# A minibinder against the lantibiotic biosynthesis dehydratase C-term

A phenylalanine sits in a loop of the target, followed by a proline and a glutamate and flanked by helices that mix nonpolar side chains with arginines. This site belongs to the lantibiotic biosynthesis dehydratase C-term from Actinomycetes, and the sequence shown may be one domain of the protein.

Target sequence: MRWHCFQIYYHAEDKDRLILEAIRPMARRLGGQVDSLYYLRHWLRGPHVRLYVRCSPALLGTLVRPTVEELTARFLAERPSTARLDPQEHLPMHRRLAELESVSGDLLPWHRDNSLHLTTEAEPAPAEATSARLLADFYSDSTELAFTMTEDIASGGQRLAIAFDLMIATAHSLSGVGLARGGLSFRSHAEAFLHGFPEGQGLREAWDRHYRRSAATLVGRVRAVAADLDGTTSAVPYVRDWLDVLRPYRDRASQLISSGLLTEQAPPVGADVDIVDLTQVSPFHQELFATSAWQEQTEATEWFLSYKLVLNYTYLHLTRLGVNPVERFLLCHLAACAVEQAHGMSAVDLIRTLADPPTIGAEAAR

Starting minibinder, 72 residues: SLSKKEEELIDQIEYLMDFTSPDIFIDFMKSLAKNPKLSPELRKELIKILKKLAKENPDKYEEIQEIIEELE

Predicted complex (target, then binder):
Amino acid sequence: MRWHCFQIYYHAEDKDRLILEAIRPMARRLGGQVDSLYYLRHWLRGPHVRLYVRCSPALLGTLVRPTVEELTARFLAERPSTARLDPQEHLPMHRRLAELESVSGDLLPWHRDNSLHLTTEAEPAPAEATSARLLADFYSDSTELAFTMTEDIASGGQRLAIAFDLMIATAHSLSGVGLARGGLSFRSHAEAFLHGFPEGQGLREAWDRHYRRSAATLVGRVRAVAADLDGTTSAVPYVRDWLDVLRPYRDRASQLISSGLLTEQAPPVGADVDIVDLTQVSPFHQELFATSAWQEQTEATEWFLSYKLVLNYTYLHLTRLGVNPVERFLLCHLAACAVEQAHGMSAVDLIRTLADPPTIGAEAAR
Amino acid sequence: SLSKKEEELIDQIEYLMDFTSPDIFIDFMKSLAKNPKLSPELRKELIKILKKLAKENPDKYEEIQEIIEELE
Repeated sequence: MRWHCFQIYYHAEDKDRLILEAIRPMARRLGGQVDSLYYLRHWLRGPHVRLYVRCSPALLGTLVRPTVEELTARFLAERPSTARLDPQEHLPMHRRLAELESVSGDLLPWHRDNSLHLTTEAEPAPAEATSARLLADFYSDSTELAFTMTEDIASGGQRLAIAFDLMIATAHSLSGVGLARGGLSFRSHAEAFLHGFPEGQGLREAWDRHYRRSAATLVGRVRAVAADLDGTTSAVPYVRDWLDVLRPYRDRASQLISSGLLTEQAPPVGADVDIVDLTQVSPFHQELFATSAWQEQTEATEWFLSYKLVLNYTYLHLTRLGVNPVERFLLCHLAACAVEQAHGMSAVDLIRTLADPPTIGAEAAR
Repeated sequence: SLSKKEEELIDQIEYLMDFTSPDIFIDFMKSLAKNPKLSPELRKELIKILKKLAKENPDKYEEIQEIIEELE
């Protein structure tokens, strides 16, 4: 049993039809026959969608490869990509993504548009095997929900609104400390990005202006998600289904961390927050690190490490829905602003009230 | 001729333009254009970026031209 990766190079920006009309039929034909499968979007050596399938070499040859080749050829015959991208123009962005994702190897040449490739994955190093298995299980378990959300988006649904609601739901129900405190992670991630961006104060002002134009709507979404998850309404799509998929992974991560089988070090892919040295730079981080009791409780505690993992899994799911890295950091900023406004307290002021450590595992939303 | 620091700024601005909405990008560029310390060479490059944006977003032409005029 090995993971095999099919890469469908499709340079057109919109991958939703490829996912719904090729990947989803492949997943549904193969799902009862293979050990596991999931899909991702990716950028390396040209825009593409990846289908990962765990199966034997025999089943790869007799069923999996013929199915993928047939359905890929059919889709591309009906809906070829006609994009004419210049790989050289994308190199600066791809170098930055390679740094953020710790990708080595050549960025050029790109693979041809409208082409199918197959590779077999190397086994992860022993130190990474547990986290790699956990992540692959999550991608597999969330695949049907990703198809459902992608179908909604393709039918006119709002990609960034869905993404926002999933982030709020994760902080509300899986942070272990309630939405206001769980939302500090959003402020942290947005401030790290803004600090590292050239002329970042101007970008913060642009993001703040965007928030103000949308503030009533975004605060309303925060309140609607909280009401749904508290059981007083049932009006917000996907948030309960999302938590049903994600909560077991918070629980598994907690157990693995407590037993020493999983460490903080290896979130694998995507532009996760790579916070180098935040004490020197943002007022938020300066206040956070000045609170020594919070630092000792947050940095080492099992609840924070497990929350950090499932929040990272949420961001990876947003990437699978087509949310790009800048949009993700914008969403972090918007979520932080909306949570702060809904609670009537800035993140910096909230940090200043944290003289004592939070009660681990407490639910503040009650 | 752009300094290395100015070349990196241009690369990051183009990255931002590719990954954010035109409205947010325009607001960022309005803020940047007010910086009195922009070199003449950097101003020329920002104008090229803004002209590309205007071609891709004709409904925002007047807003973009106001920024170009501030840079000139």

Every structure and effect described here comes from computational prediction, not from measurement.

At the start, binder helix 1 lays Leu9, Gln12 and Leu16 along the target's Phe197 and Pro198, while its Tyr15 and Phe19 reach target Met93 and Val326. Helix 2 contributes Ile24, Asp27, Phe28 and Leu32. Each mutant is made from, and compared with, the best binder so far, called the working design.

## Helix 1 and helix 2 around the target's Phe197 and His210

The first mutant changes glutamine 12 to tryptophan and phenylalanine 28 to leucine, and is predicted to be strongly deleterious. Trp12 keeps the glutamine's contacts with target Phe197 and Pro198 and adds Arg96 and Phe193. On helix 2, Phe28 lies against target Phe197, Glu199, Gly202 and Leu203, but leucine reaches only Gly202 and Leu203. Losing the broad ring may outweigh the gains on helix 1, though neither mutation is tested alone.

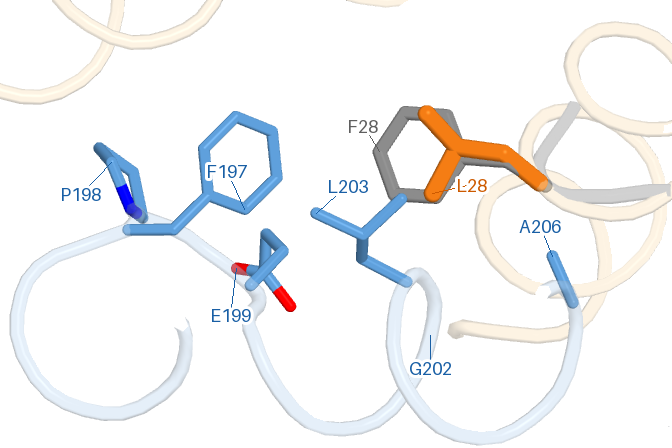
Binder phenylalanine 28 to leucine, with the old side chain gray, the new one orange and target residues, including Phe197, Glu199 and Leu203, blue. Throughout, dashed lines are the polar contacts of just the one model drawn; only those that persist from model to model count as bonds in the text.

With leucine 16 to methionine, isoleucine 24 to valine and serine 31 to alanine, the modelled interaction gets much weaker. In the working design, Leu16 rests on target Phe197 and Leu203, Ile24 meets target His210 and Leu330, and Ser31 only grazes the target. The mutant cannot be placed reliably, so its contacts are unknown. All the changes are conservative, which hints that side-chain shape matters here as well as hydrophobicity.

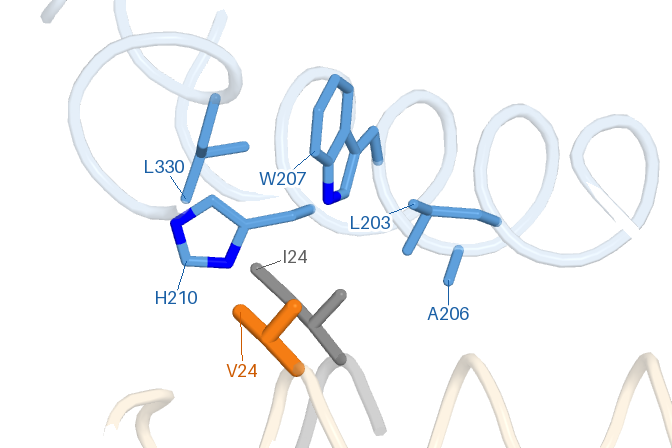
Binder isoleucine 24 to valine, beside target Trp207, His210 and Leu330.

Changing aspartate 11 to asparagine and isoleucine 24 to serine is predicted to be very harmful. Binder Asp11 merely brushes target Pro92, whereas Ile24 supplies nonpolar bulk against target His210 and Leu330. A small, polar serine would plausibly leave that space unfilled, but no dependable pose is available to confirm this.

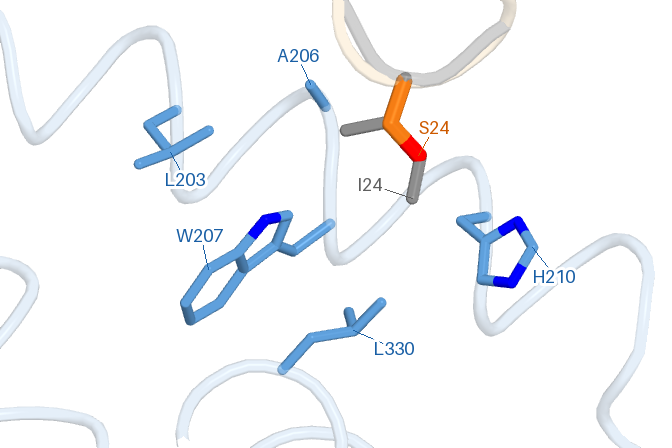
Binder isoleucine 24 to serine, laid onto the earlier design's pose, near target Trp207, His210 and Leu330.

The mutant pairing leucine 16 to phenylalanine with aspartate 27 to asparagine underperforms badly in silico. Binder Asp27 forms salt bridges with target Arg209 and Arg213, which a neutral amide cannot reproduce. A ring at binder position 16 might also crowd target Phe197 and Leu203. With the mutant's placement uncertain, either explanation remains open.

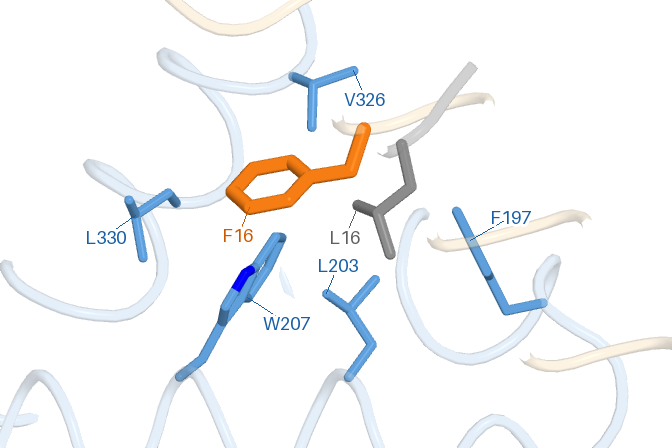
Binder leucine 16 to phenylalanine, among target Phe197, Leu203, Trp207 and Val326.

Leucine 9 to aspartate together with phenylalanine 28 to alanine is predicted to be severely damaging. Asp9 still touches target Pro198, as the leucine does, but Ala28 retains only target Leu203 from the ring's partners. New contacts elsewhere, including a hydrogen bond from binder Gln12 to the backbone of target Gly196, do not compensate. The missing ring is again a likely cause, although a charge against the nonpolar proline could contribute.

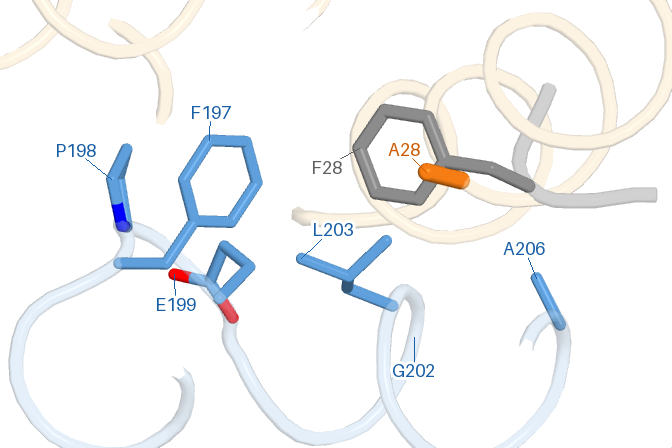
Binder phenylalanine 28 to alanine, facing target Phe197, Glu199, Gly202 and Leu203.

The modelled interaction weakens sharply on changing leucine 16 to glutamate and leucine 32 to phenylalanine. No trustworthy pose emerges. Glutamate would bring a charge to target Phe197 and Leu203, where shedding its water is probably costly. Binder Leu32 normally leans on target Glu199, and the effect of enlarging it cannot be separated out.

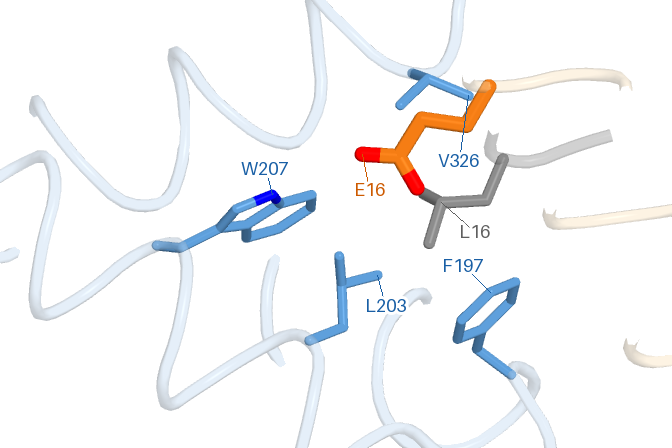
Binder leucine 16 to glutamate, with target Phe197, Leu203, Trp207 and Val326.

Combining leucine 16 to methionine with phenylalanine 28 to serine is predicted to be highly deleterious. The original side chains converge on target Phe197 and Leu203 from different binder helices. A flexible methionine and a small hydroxyl may loosen this hydrophobic cluster, though the complex is too uncertain to show how.

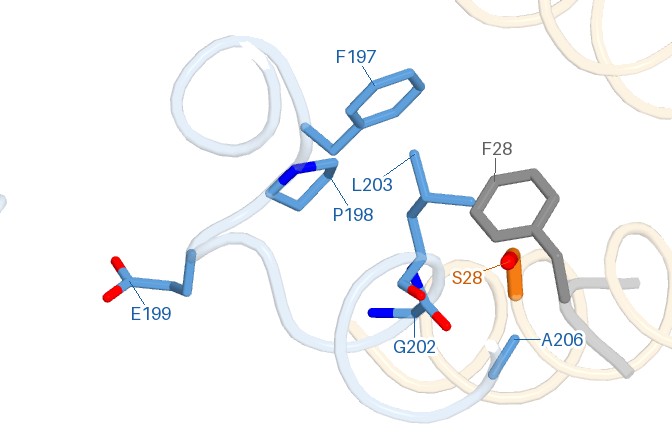
Binder phenylalanine 28 to serine, next to target Phe197, Gly202 and Leu203.

## The flanks at the target's Arg209, Asn324 and Glu199

Aspartate 27 to leucine with leucine 32 to methionine falls far short of the working design in silico. Leucine could in principle keep the aspartate's contact with target Ala206, but it offers no charge to Arg209 and Arg213. That fits the earlier asparagine result. Without a reliable pose, however, harm from binder Met32 beside target Glu199 cannot be excluded.

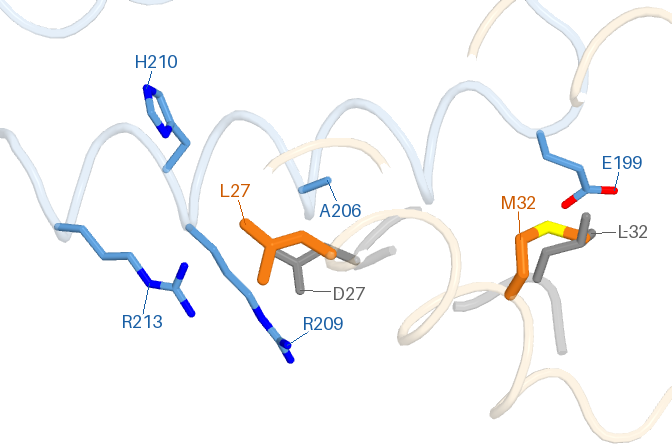
Binder aspartate 27 to leucine and leucine 32 to methionine, with target Glu199, Arg209 and Arg213.

Changing glutamate 8 to valine and phenylalanine 19 to glutamine is predicted to be beneficial. Binder position 8 has no stable target contact before or after. Gln19 gives up the phenylalanine's contact with target Met93, yet stays against Asn324 and Val326 and keeps the hydrogen bond from its own backbone to Asn324. An amide may suit this partly polar edge better than a ring, but the contacts do not clearly explain the gain or assign it to either change. Both mutations enter the working design.

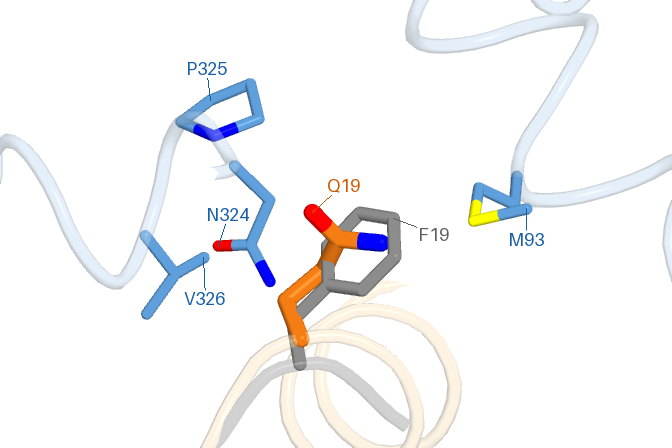
Binder phenylalanine 19 to glutamine, beside target Met93, Asn324 and Val326.

With leucine 9 to arginine, glutamine 12 to glutamate and phenylalanine 28 to leucine, the modelled interaction gets weaker. Arg9 trades contact with target Pro198 for a salt bridge to Glu199, and binder Glu12 pairs with target Arg96. However, binder positions 12 and 28 both lose touch with target Phe197. Added charge pairs seem an incomplete substitute for covering that ring.

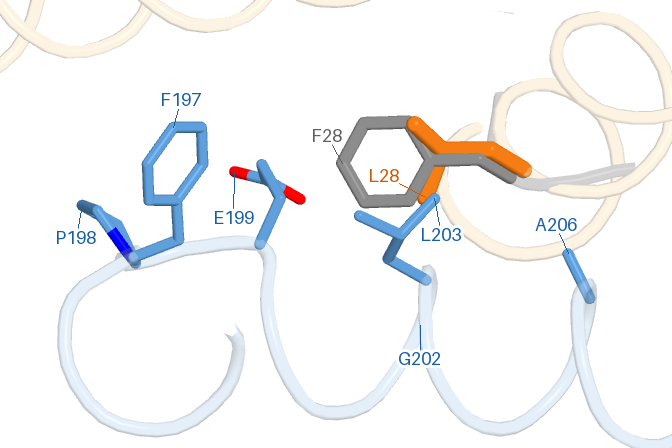
Binder phenylalanine 28 to leucine, opposite target Phe197, Glu199, Gly202 and Leu203.

A mutant carrying isoleucine 24 to glutamate, aspartate 27 to asparagine and leucine 32 to methionine is predicted to be very damaging. It replaces the nonpolar neighbor of target His210 with an acid and removes the charge facing target Arg209 and Arg213. Its binding geometry is unresolved, but a nearby carboxylate apparently cannot make up for the combined changes.

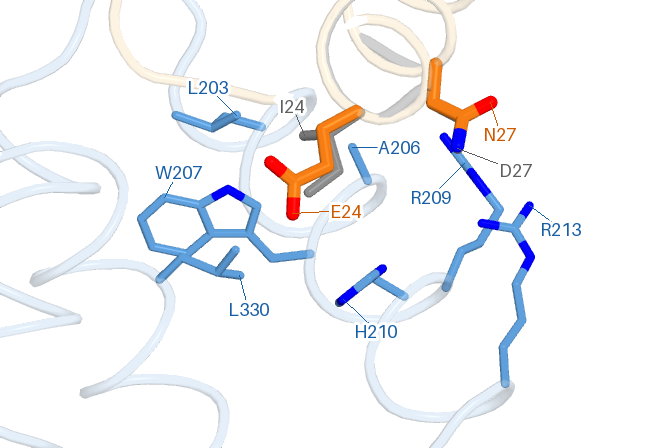
Binder isoleucine 24 to glutamate and aspartate 27 to asparagine, laid onto the earlier design's pose, near target Arg209, His210 and Arg213.

## Helix 1 from the target's Pro198 to Met93, and position 24 on helix 2

Leucine 9 to methionine, glutamine 12 to phenylalanine and isoleucine 24 to serine together underperform by a wide margin in silico. No credible pose shows whether the new helix 1 residues still meet the target loop around Pro198. Serine in place of binder Ile24 has now accompanied two large losses, making lost bulk against target His210 a reasonable but unproven suspect.

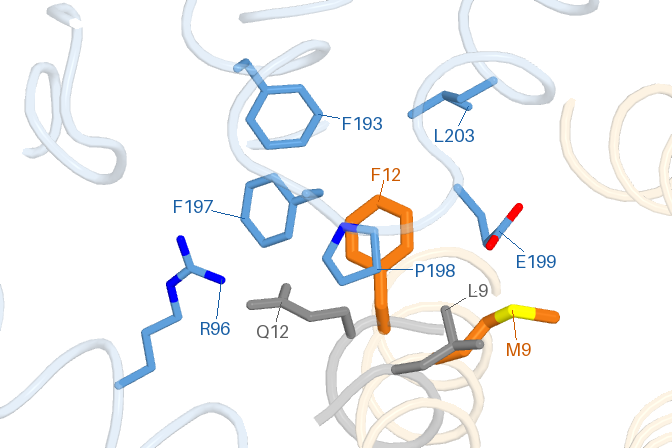
Binder glutamine 12 to phenylalanine and leucine 9 to methionine, with target Arg96, Phe197 and Pro198.

The combination of tyrosine 15 to tryptophan, glutamine 19 to threonine and isoleucine 24 to asparagine is predicted to be severely harmful. Trp15 adds target Phe193 to the tyrosine's partners, Thr19 preserves the contacts with target Asn324 and Val326, and Asn24 gains hydrogen bonds to target His210 and Arg213. These contacts do not account for the loss. Possibly the new hydrogen bonds fail to repay the cost of burying a polar group where isoleucine sits.

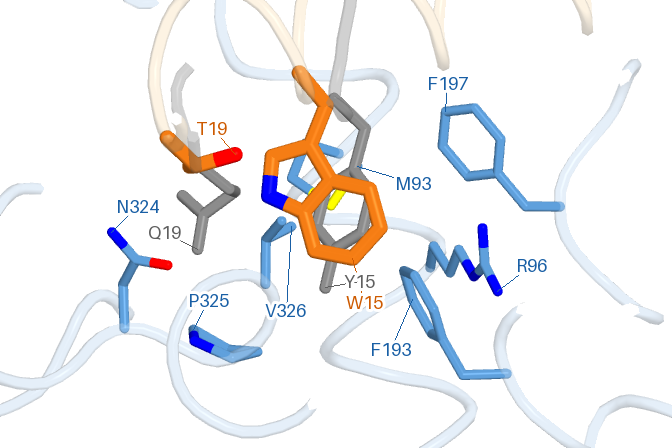
Binder tyrosine 15 to tryptophan and glutamine 19 to threonine, among target Met93, Phe193, Asn324 and Val326.

A mutant carrying glutamine 12 to tryptophan, glutamate 14 to tyrosine and tyrosine 15 to leucine outperforms the working design in silico. Trp12 keeps target Phe197 and Pro198 and extends to Arg96, Leu100 and Phe193. Tyr14 meets target Pro92, where the glutamate has no lasting contact, and Leu15 adds target Arg96 and Leu97 to Met93 and Val326. Nearby, binder Asp11 gains a salt bridge to target Arg95, and binder Asp18 touches target Met93.

Helix 1 thus appears to cover more of the target helix, with the broad indole spanning the gap to the loop. No single mutation can take the credit, although the success of Trp12 alongside Phe28 adds suspicion to Leu28 in the first mutant. All three mutations are carried forward.

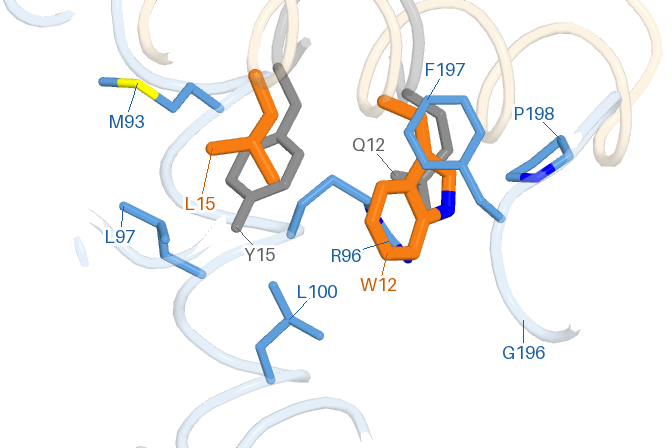
Binder glutamine 12 to tryptophan and tyrosine 15 to leucine, against target Met93, Arg96, Leu100 and Phe197.

After changing aspartate 11 to methionine, tyrosine 14 to glutamate and glutamine 19 to alanine, the modelled interaction is far weaker. In the working design, Asp11 pairs with target Arg95 and Arg96, Tyr14 covers target Pro92, and Gln19 hydrogen-bonds to the backbone of target Val326. The mutant lacks the charge, ring and amide involved, which may explain the loss, but it yields no pose firm enough to check.

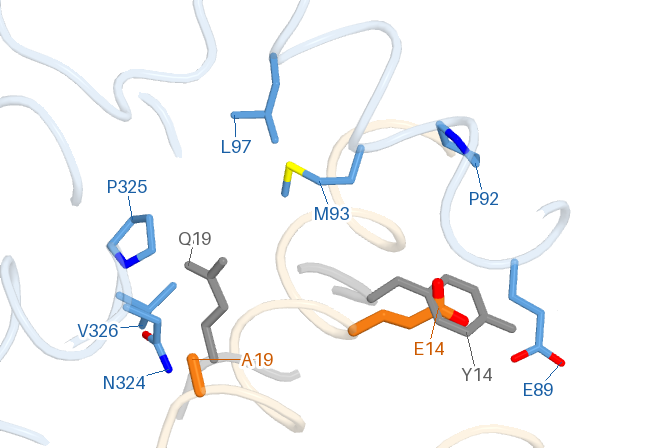
Binder glutamine 19 to alanine and tyrosine 14 to glutamate, near target Pro92, Met93, Asn324 and Val326.

## The whole interface

The best design overall carries Val8, Trp12, Tyr14, Leu15 and Gln19. It far outperforms the starting binder in silico, and its interface is predicted with confidence.

Final sequence: SLSKKEEVLIDWIYLLMDQTSPDIFIDFMKSLAKNPKLSPELRKELIKILKKLAKENPDKYEEIQEIIEELE

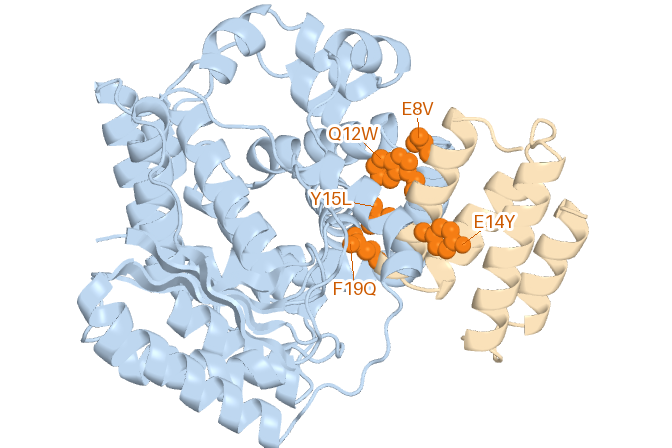
The final complex, with the target pale blue, the binder pale orange and side chains that differ from the start as orange spheres.

The predictions favor a hydrophobic cluster around target Phe197 and Leu203, built from binder Trp12, Leu16 and Phe28, with Ile24 against target His210 and Leu330. As part of a set with Trp12, they favor a leucine at binder position 15 between target Met93 and Val326, and a ring at 14 over target Pro92. At the rim they favor acids at binder positions 11 and 27, facing target Arg95 and Arg96 on one side and Arg209 and Arg213 on the other, and glutamine at 19 beside target Asn324. Binder Leu9 and Leu32 remain against the target loop.

Because every mutant combines changes, what to avoid is inferred from recurring patterns in the binder: shrinking Phe28, replacing Leu16, making position 24 smaller or polar, and neutralizing Asp27. In these models, extra salt bridges and hydrogen bonds do not rescue a design that gives up its central nonpolar contacts.